# A minibinder against an Actinomycetota CapA domain protein

Target, a capsule synthesis protein CapA domain-containing protein: MRTPRVAIVVLSLALAACSGNPGPSPTPAPAPASASPSSAPPTPASEITLAFAGDVHFIDRTRPLLDNPETAFGAYTPQLQAADFAMVNLETAVTERGEKAPKNFHFRAPPSAYAAVKAAGVDLVSIANNHALDYGQVGLLDTLDFAKAANMPVVGAGHNVAEAYEPYVTTVKGVRLAVVALSQVWELAGQWKATATRPGIAMAFDKELSVAAVKKARTLADVVVVYVHWGTEDTYCPNKEQRDLARVLSGAGAHIVLGTHAHMPQGDGFVGQTYVHYGLGNFLWARSGSKDTGLLTVTVKRDGQVAGRNFVVGVVSETGQPVPISGAALAATQQRLEQAAKCSGLSQSPA

Starting binder, 88 residues: MEPKFKVTIDGEDVYFTQDTLFEQVEYMFSYLFPDNEELKEVLERLKTEDLSAEEFKNIAFNFIDRHKGELGDDLEFIEFIKASFEEI

Computed backbone of the complex, before any changes:
């Protein structure tokens, strides 16, 4: 078992040194002091709340939602905004250019997609998925450029392999958070993987790069999330590759591992100390198939231990917007989620 | 360059030249068979020989069949071995 070099608390010392104020002048007569507002950084919160949802695209019935970005995500917006951090899978190119990739289905959205994502209270999107290059490299580069222009962070793709695997790092109520996004979907993976010289996405099939990204995230942050596009479409049960990768990511130091791609909610639980949710399902989605959706809220301690989780069950409505449900509809969906839990193979408590 | 192959996997069509199909298979087989001693030779054939869709499929699938014992449970994951190939 490898001992991680994550005992480099040196980064927190550097933060203490970066108060931005040089020591006070040695001699001035001070004005009457109010409380000393900047003498130390704020104490990190003991817990933070992280909200996660699944697949988002803006085609067909969801495309017109972009006419009003402020309301595009609809009824889950208050819960997304209430979380300390929120993330979704942006399963589309954001571009007006490029040629269709050599596959059956192609998704793209205009740059106003980022306005809608931001208005919903989403802080980060994954673009490590099997639709990011639906319009080729120029489409991917536009997706990155429009994200930057909108001040919307993205993770899981880049201008080269180093950028694609780079953890996204932020501070949430004084707790450092890092996110790595990966794809384990074979569709065009050979052409779509980022290389030293080629823009692309971070593939989980490159195990050494994936593990190195998680280990790097552990040196940069107190809480490490890995967000993975994986699994067999239209199934409630994780496949063997999902289960094996979850163990690898847990061994590399991930605190939270989340899945997308199956387009159905899958089960959740623990691999050792790592919280795993195999599949978040669709969220804002126009294609036919399962309408089961929800918003996952994870409460995590500043040391990365998961203290709680709650999946607010919903349905993808006739507009493609996710809507929380109750009553008989909730009972029917919970029955399907119970089936997903039965086949997850996950412990319900950390080891 | 124009696609030469249509590969249908679970009802989904993906279109390849021999070079792009080779790039896909190289990535997949390197992942599935990382320590396999025959792999380099098989990949060289798939890359350098001028192959029909049937010939490409047969070389790739015969390799999988010879070595599927190395995969254990990974076979349930490999939709590629259920694919159909058409020459365009």
């Amino acid at each position: 078992m490898r001992t991680p070099r994550v005992a480099i608390v040196v980064l927190s010392l550097a933060l203490a040194a970066c108060s931005g104020n040089p020591g006070p002048s040695p001699t001035p007569a001070p004005a009457p002091a109010s409380a000393s507002p900047s003498s130390a950084p704020p104490t990190p919160a003991s817990e933070i709340t992280l909200a996660f949802a699944g697949d988002v695209h803006f085609i067909d019935r969801t495309r017109p939602l972009l006419d009003n970005p402020e309301t595009a995500f609809g009824a889950y917006t208050p819960q997304l905004q209430a979380a300390d951090f929120a993330m979704v899978n942006l399963e589309t190119a954001v571009t007006e250019r490029g040629e269709k990739a050599p596959k059956n289905f192609h998704f793209r959205a205009p740059p106003s997609a980022y306005a809608a994502v931001k208005a919903a209270g989403v802080d980060l999107v994954s673009i490590a998925n099997n639709h990011a290059l639906d319009y080729g490299q120029v489409g991917l580069l536009d997706t990155l450029d429009f994200a930057k222009a909108a001040n919307m962070p993205v993770v899981g793709a880049g201008h080269n392999v180093a950028e694609a695997y780079e953890p996204y790092v932020t501070t949430v109520k004084g707790v450092r958070l890092a996110v790595v996004a990966l794809s384990q979907v074979w569709e065009l993976a050979g052409q779509w993987k980022a290389t030293a010289t080629r823009p692309g996405i971070a593939m989980a099939f490159d195990k050494e790069l994936s593990v190195a990204a998680v280990k790097k995230a552990r040196t940069l942050a107190d809480v490490v999330v890995v967000y993975v596009h994986w699994g067999t479409e239209d199934t409630y049960c994780p496949n063997k590759e999902q289960r094996d990768l979850a163990r690898v990511l847990s061994g590399a130091g991930a605190h939270i591992v989340l899945g997308t791609h199956a387009h159905m909610p899958q089960g959740d639980g623990f691999v050792g100390q790592t919280y795993v949710h195999y599949g978040l399902g669709n969220f804002l989605w126009a294609r036919s198939g399962s309408k089961d959706t929800g918003l996952l809220t994870v409460t995590v301690k500043r040391d990365g231990q998961v203290a709680g989780r709650n999946f607010v069950v919903g349905v993808v409505s006739e507009t493609g917007q996710p809507v929380p449900i109750s009553g008989a509809a909730l009972a029917a969906t919970q029955q399907r989620l119970e089936q997903a839990a039965k086949c997850s193979g996950l412990s319900q408590s950390p080891a | 360059m124009e696609p030469k192959f249509k590969v249908t996997i679970d009802g989904e069509d993906v279109y390849f030249t021999q070079d792009t199909l080779f790039e896909q298979v190289e990535y997949m087989f390197s992942y599935l068979f990382p320590d396999n001693e025959e792999l380099k030779e098989v990949l060289e054939r798939l890359k350098t020989e001028d192959l029909s869709a049937e010939e490409f499929k047969n070389i790739a699938f015969n390799f999988i069949d010879r070595h599927k014992g190395e995969l254990g449970d990974d076979l349930e994951f490999i939709e590629f071995i259920k694919a159909s190939f058409e020459e365009i």

The site centres on target W186, L188, M203 and F205 and the short helix A189–Q191, all met by binder helix 1. Binder strand 2 makes backbone hydrogen bonds with target loop residues P102 and N104, while helix 4 reaches target K240 and E241.

All structures and binding effects here are model predictions, and experiments could disagree. Each variant is compared with its parent, the best design so far.

## Helix 1 and the hydrophobic centre

With F16→L, Q24→L and Y27→M, predicted binding is weakened relative to the parent. Leucine cannot replace Q24's hydrogen bonds to the target backbone at W186, A189 and G190. L16 leaves target L188, M27 leaves target G190, and binder D13 unpairs from target N104, so several losses may contribute.

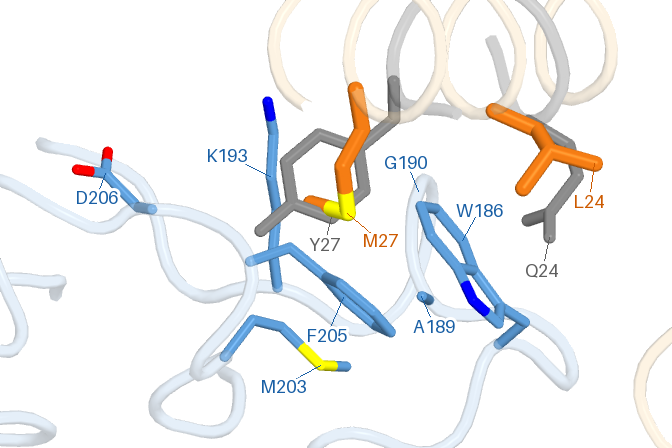
Y27→M and Q24→L near target W186, G190 and F205, with old side chains gray, new ones orange and target residues blue. Dashes in these pictures mark polar contacts in a single prediction; the discussion ignores those that don't recur across predictions.

Introducing F16→L and Y27→E greatly lowers predicted affinity. E27 forms a salt bridge with target K193 but gives up the ring's contacts with target W186, A189, M203 and F205, while L16 only grazes the surface. One charge pair is probably poor compensation for that much nonpolar packing.

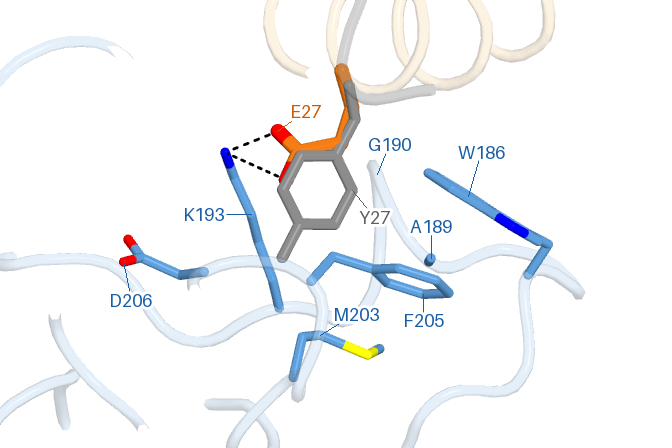
Y27→E among target W186, K193, M203 and F205.

The Q24→F, Y31→R variant is modelled as a far weaker binder than the parent. It cannot be placed reliably, so its contacts are unknown. The swaps remove Q24's hydrogen-bonding amide and a tyrosine that lies against target W186 and F205 and bonds to E241; either loss could matter.

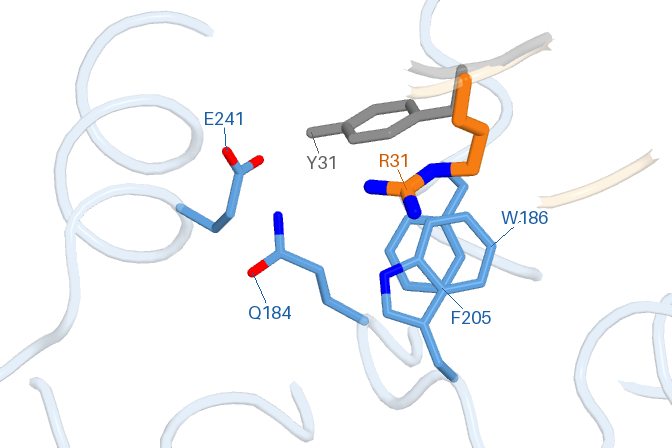
Y31→R, overlaid on the parent's pose, near target W186, F205 and E241.

For M28→E with D73→Y, expected binding moves sharply downward, and no dependable pose emerges. In the parent, M28 touches target W186 and D73 touches target K240. Burying a carboxylate against tryptophan is a plausible cost, though the two swaps are not separated.

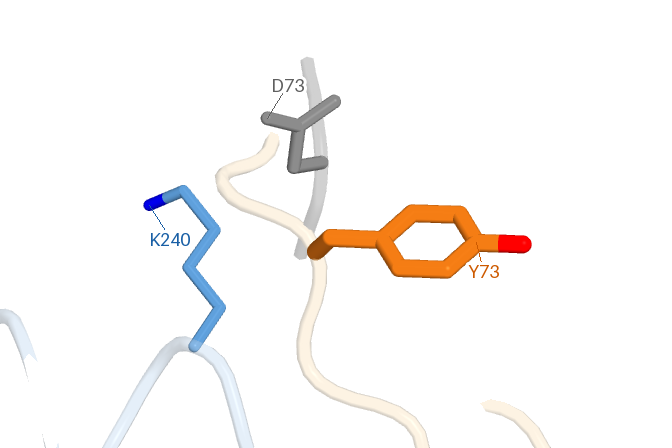
D73→Y, overlaid on the parent's pose, beside target K240.

Together, E23→L, Y27→R and E76→R are predicted to reduce affinity greatly, again leaving the pose uncertain. Leucine cannot keep E23's salt bridge to target R198, and arginine would bring positive charge into a largely nonpolar patch beside target K193. Binder E76 has no consistent contact to lose.

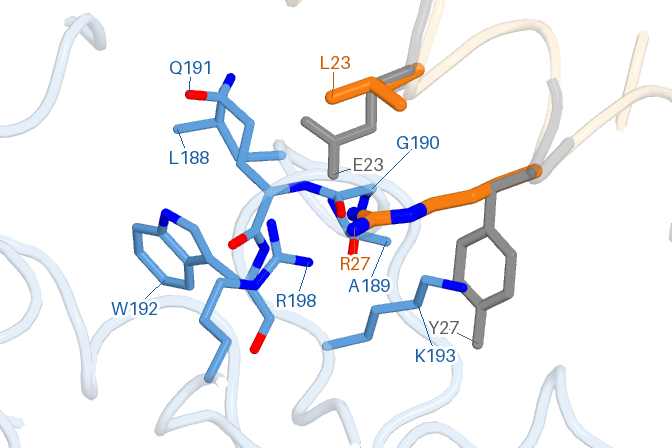
Y27→R and E23→L, overlaid on the parent's pose, near target G190, K193 and R198.

## Strand 2 alongside helix 1

With E12→I and E23→Y, predicted binding is essentially unchanged, and the parent stays. I12 keeps target F105 and adds E187, while the binder backbone gains hydrogen bonds to target N104. These gains may offset the lost salt bridge between binder E23 and target R198.

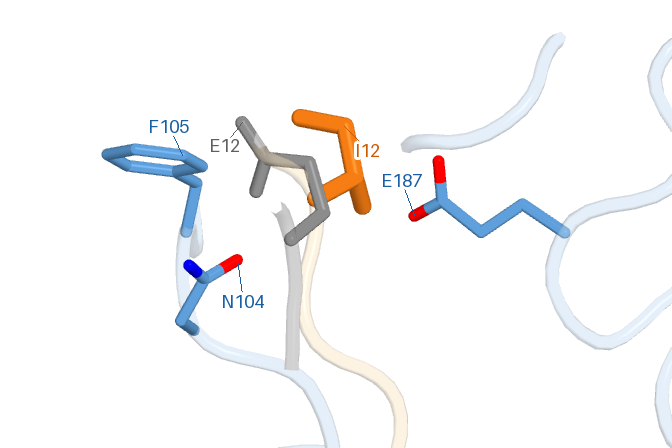
E12→I beside target N104, F105 and E187.

Introducing D13→E and Y27→F lowers computed affinity. E13 stays paired with target N104, but binder positions 27 and 31 both lose target W186, and binder E12 approaches the like charge of target E233. Removing a hydroxyl may alter how the rings sit, although that swap is not tested alone.

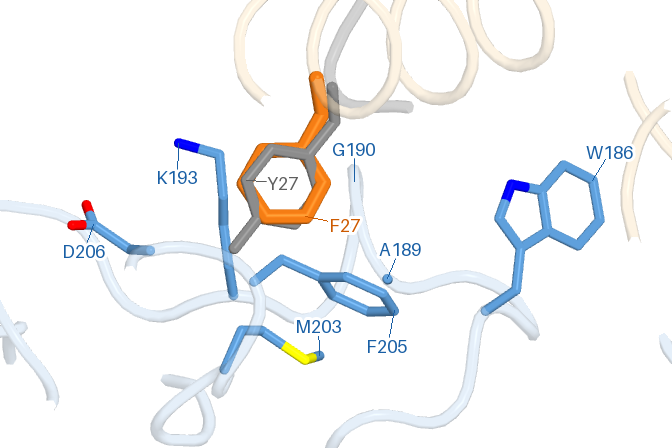
Y27→F among target W186, M203, F205 and D206.

## The target helices at G190 and K240

The Q24→D, E86→K variant is predicted to bind about as well as the parent and is not kept. D24 bonds to the target backbone at G190 and Q191, while position 86 makes no lasting contact. The pose shifts and binder D13 unpairs from target N104, perhaps cancelling any gain.

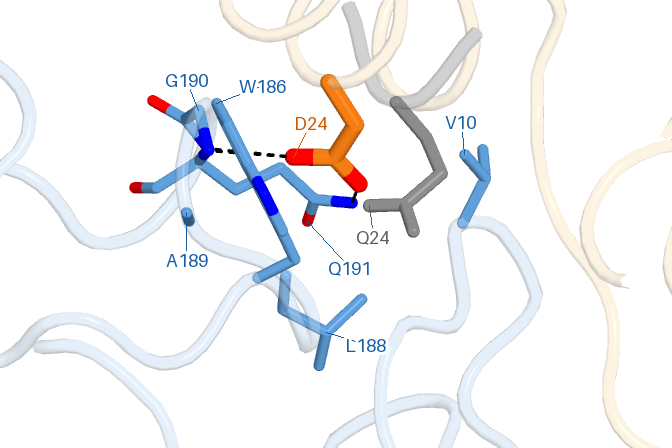
Q24→D near target L188, G190 and Q191.

For Q24→D with F77→D, expected binding moves upward, and both swaps carry forward. D24 again bonds to target G190 and Q191, as suits a short carboxylate facing backbone NH groups. Position 77 trades target W186 for a backbone hydrogen bond at target K240 and a salt bridge with target R243, which binder D74 also reaches. Comparison with the previous variant suggests that D77 contributes, without isolating it.

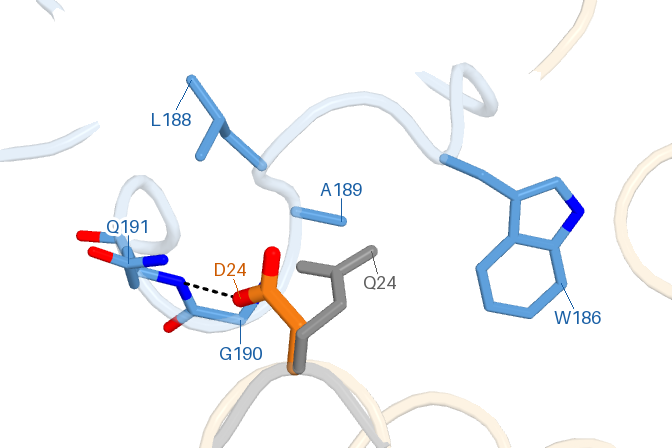
Q24→D beside target W186, A189, G190 and Q191.

V14→L, D73→E and D74→Q, compared with this new parent, are predicted to enhance affinity, and all three are kept. The larger L14 extends from target L188 to K103 and E187. The longer E73 takes over D74's salt bridge to target R243, and neutral Q74 hydrogen-bonds to target E241. Helix 4 appears better matched to this mixed-charge edge, though the strand may share the credit.

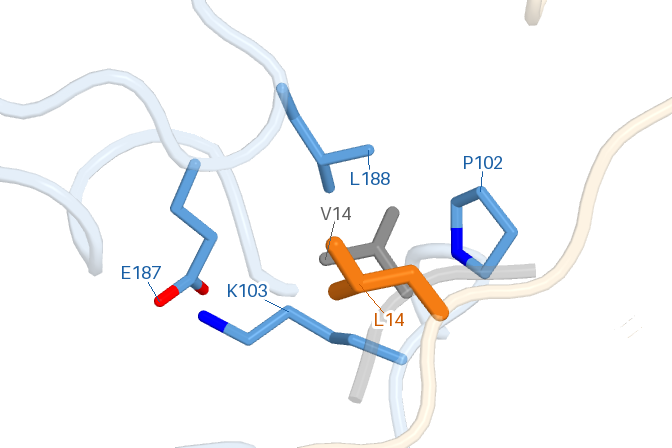
V14→L among target P102, K103, E187 and L188.

With E12→Q, D13→E and D77→F, modelled binding is weakened. Q12 gains a hydrogen bond to target E187, and E13 keeps its backbone pairing. However, F77 cannot make aspartate's bonds to the target backbone at K240 and E241, and binder E73 loses target R243. The helix 4 losses seem to outweigh the strand's gain.

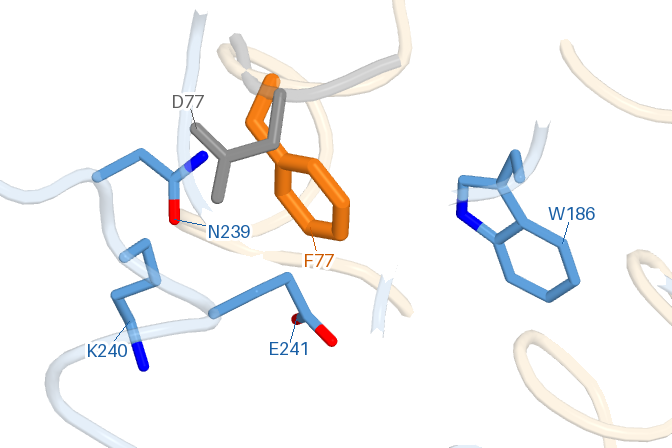
D77→F near target W186, N239, K240 and E241.

## The aromatic contacts and their polar neighbours

Introducing Y15→F, F16→L and T20→V lowers predicted affinity steeply. F15 retains its backbone bond to target P102, and V20 still touches target Q191. But L16 leaves target L188, and binder D24 loses its bond to the target Q191 side chain. These modest changes do not fully explain so large a drop.

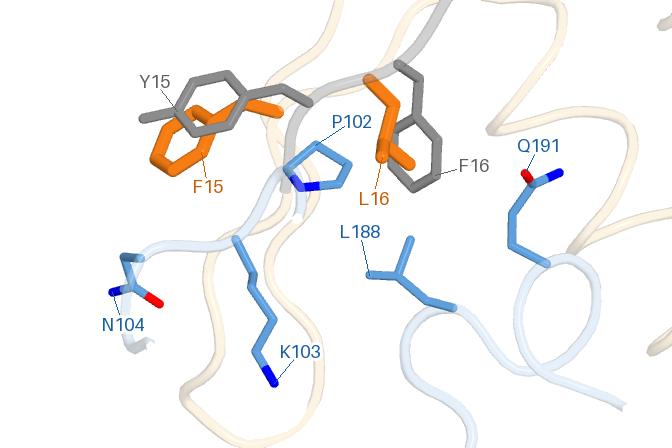
Y15→F and F16→L near target P102, K103, N104 and L188.

The D13→L, D24→V, D77→E variant is computed to be a much weaker binder. L13 still pairs with target N104, but V24 has no polar group for target G190 and Q191. E77 keeps the charge yet loses the backbone bonds at target K240 and E241, suggesting that side-chain length matters there.

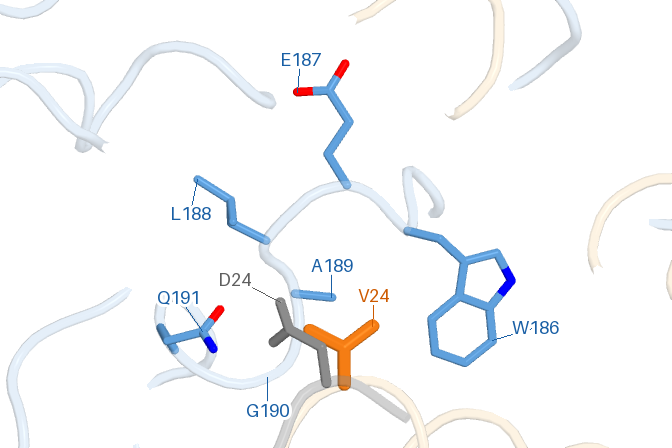
D24→V beside target L188, G190 and Q191.

For Y31→N with E73→A, the predicted direction is downward. The smaller N31 touches target F205 but no longer reaches W186 or E241, and alanine cannot bridge to target R243. Binder L32 moves onto target W186, apparently without making up the difference.

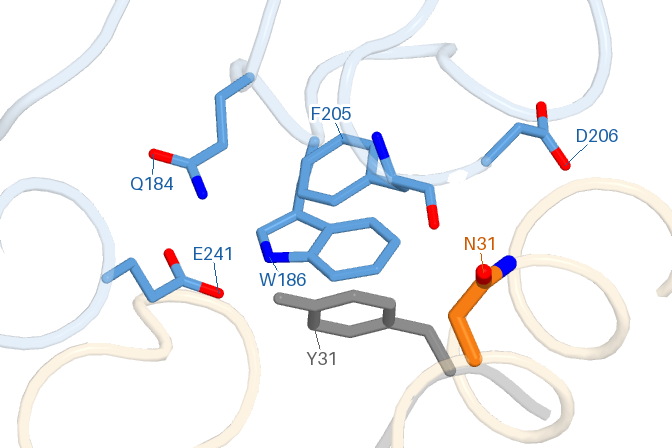
Y31→N among target W186, F205 and E241.

Together, G11→E, Y27→F and M28→I are predicted to reduce affinity. E11 adds a backbone hydrogen bond to target N104, and I28 keeps target W186 while gaining F205. F27, however, loses target W186 and the hydroxyl bond that the parent's Y27 makes to target D206, a likely though unproven cause.

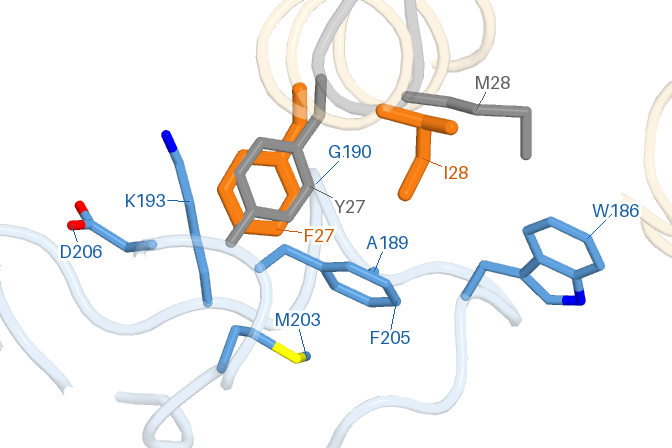
Y27→F and M28→I near target W186, F205 and D206.

## The whole interface

The best design carries V14→L, Q24→D, D73→E, D74→Q and F77→D. It is predicted to bind far better than the start, with a confidently modelled interface.

Final sequence: MEPKFKVTIDGEDLYFTQDTLFEDVEYMFSYLFPDNEELKEVLERLKTEDLSAEEFKNIAFNFIDRHKGELGEQLEDIEFIKASFEEI

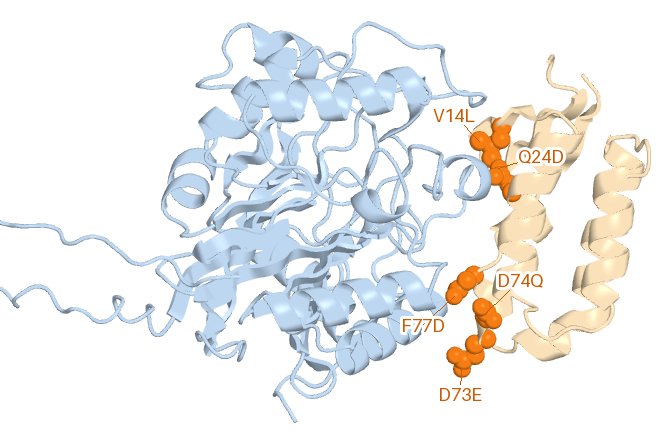
The final complex, with the target pale blue, the binder pale orange and side chains that differ from the start as orange spheres.

Since every variant combines swaps, preferences at single positions are inferences. The predictions favor a largely nonpolar face on binder helix 1, with Y27, M28 and Y31 covering the patch around target W186 and F205, and the tyrosine hydroxyls reaching target D206 and E241. Binder position 24 suits a hydrogen-bonding side chain, aspartate or glutamine, beside target G190.

On strand 2, they favor backbone pairing from binder positions 13 and 15 to target N104 and P102, with L14 and F16 against target L188. On helix 4, they favor E73 for target R243, neutral Q74 for target E241, and a short aspartate at 77 for the neighbouring target backbone.

The swaps to avoid are those seen only in variants with weaker predicted binding, chiefly charged residues at binder positions 27, 28 or 31, nonpolar residues at 24, leucine at 16, and any tested replacement for Y27, even phenylalanine.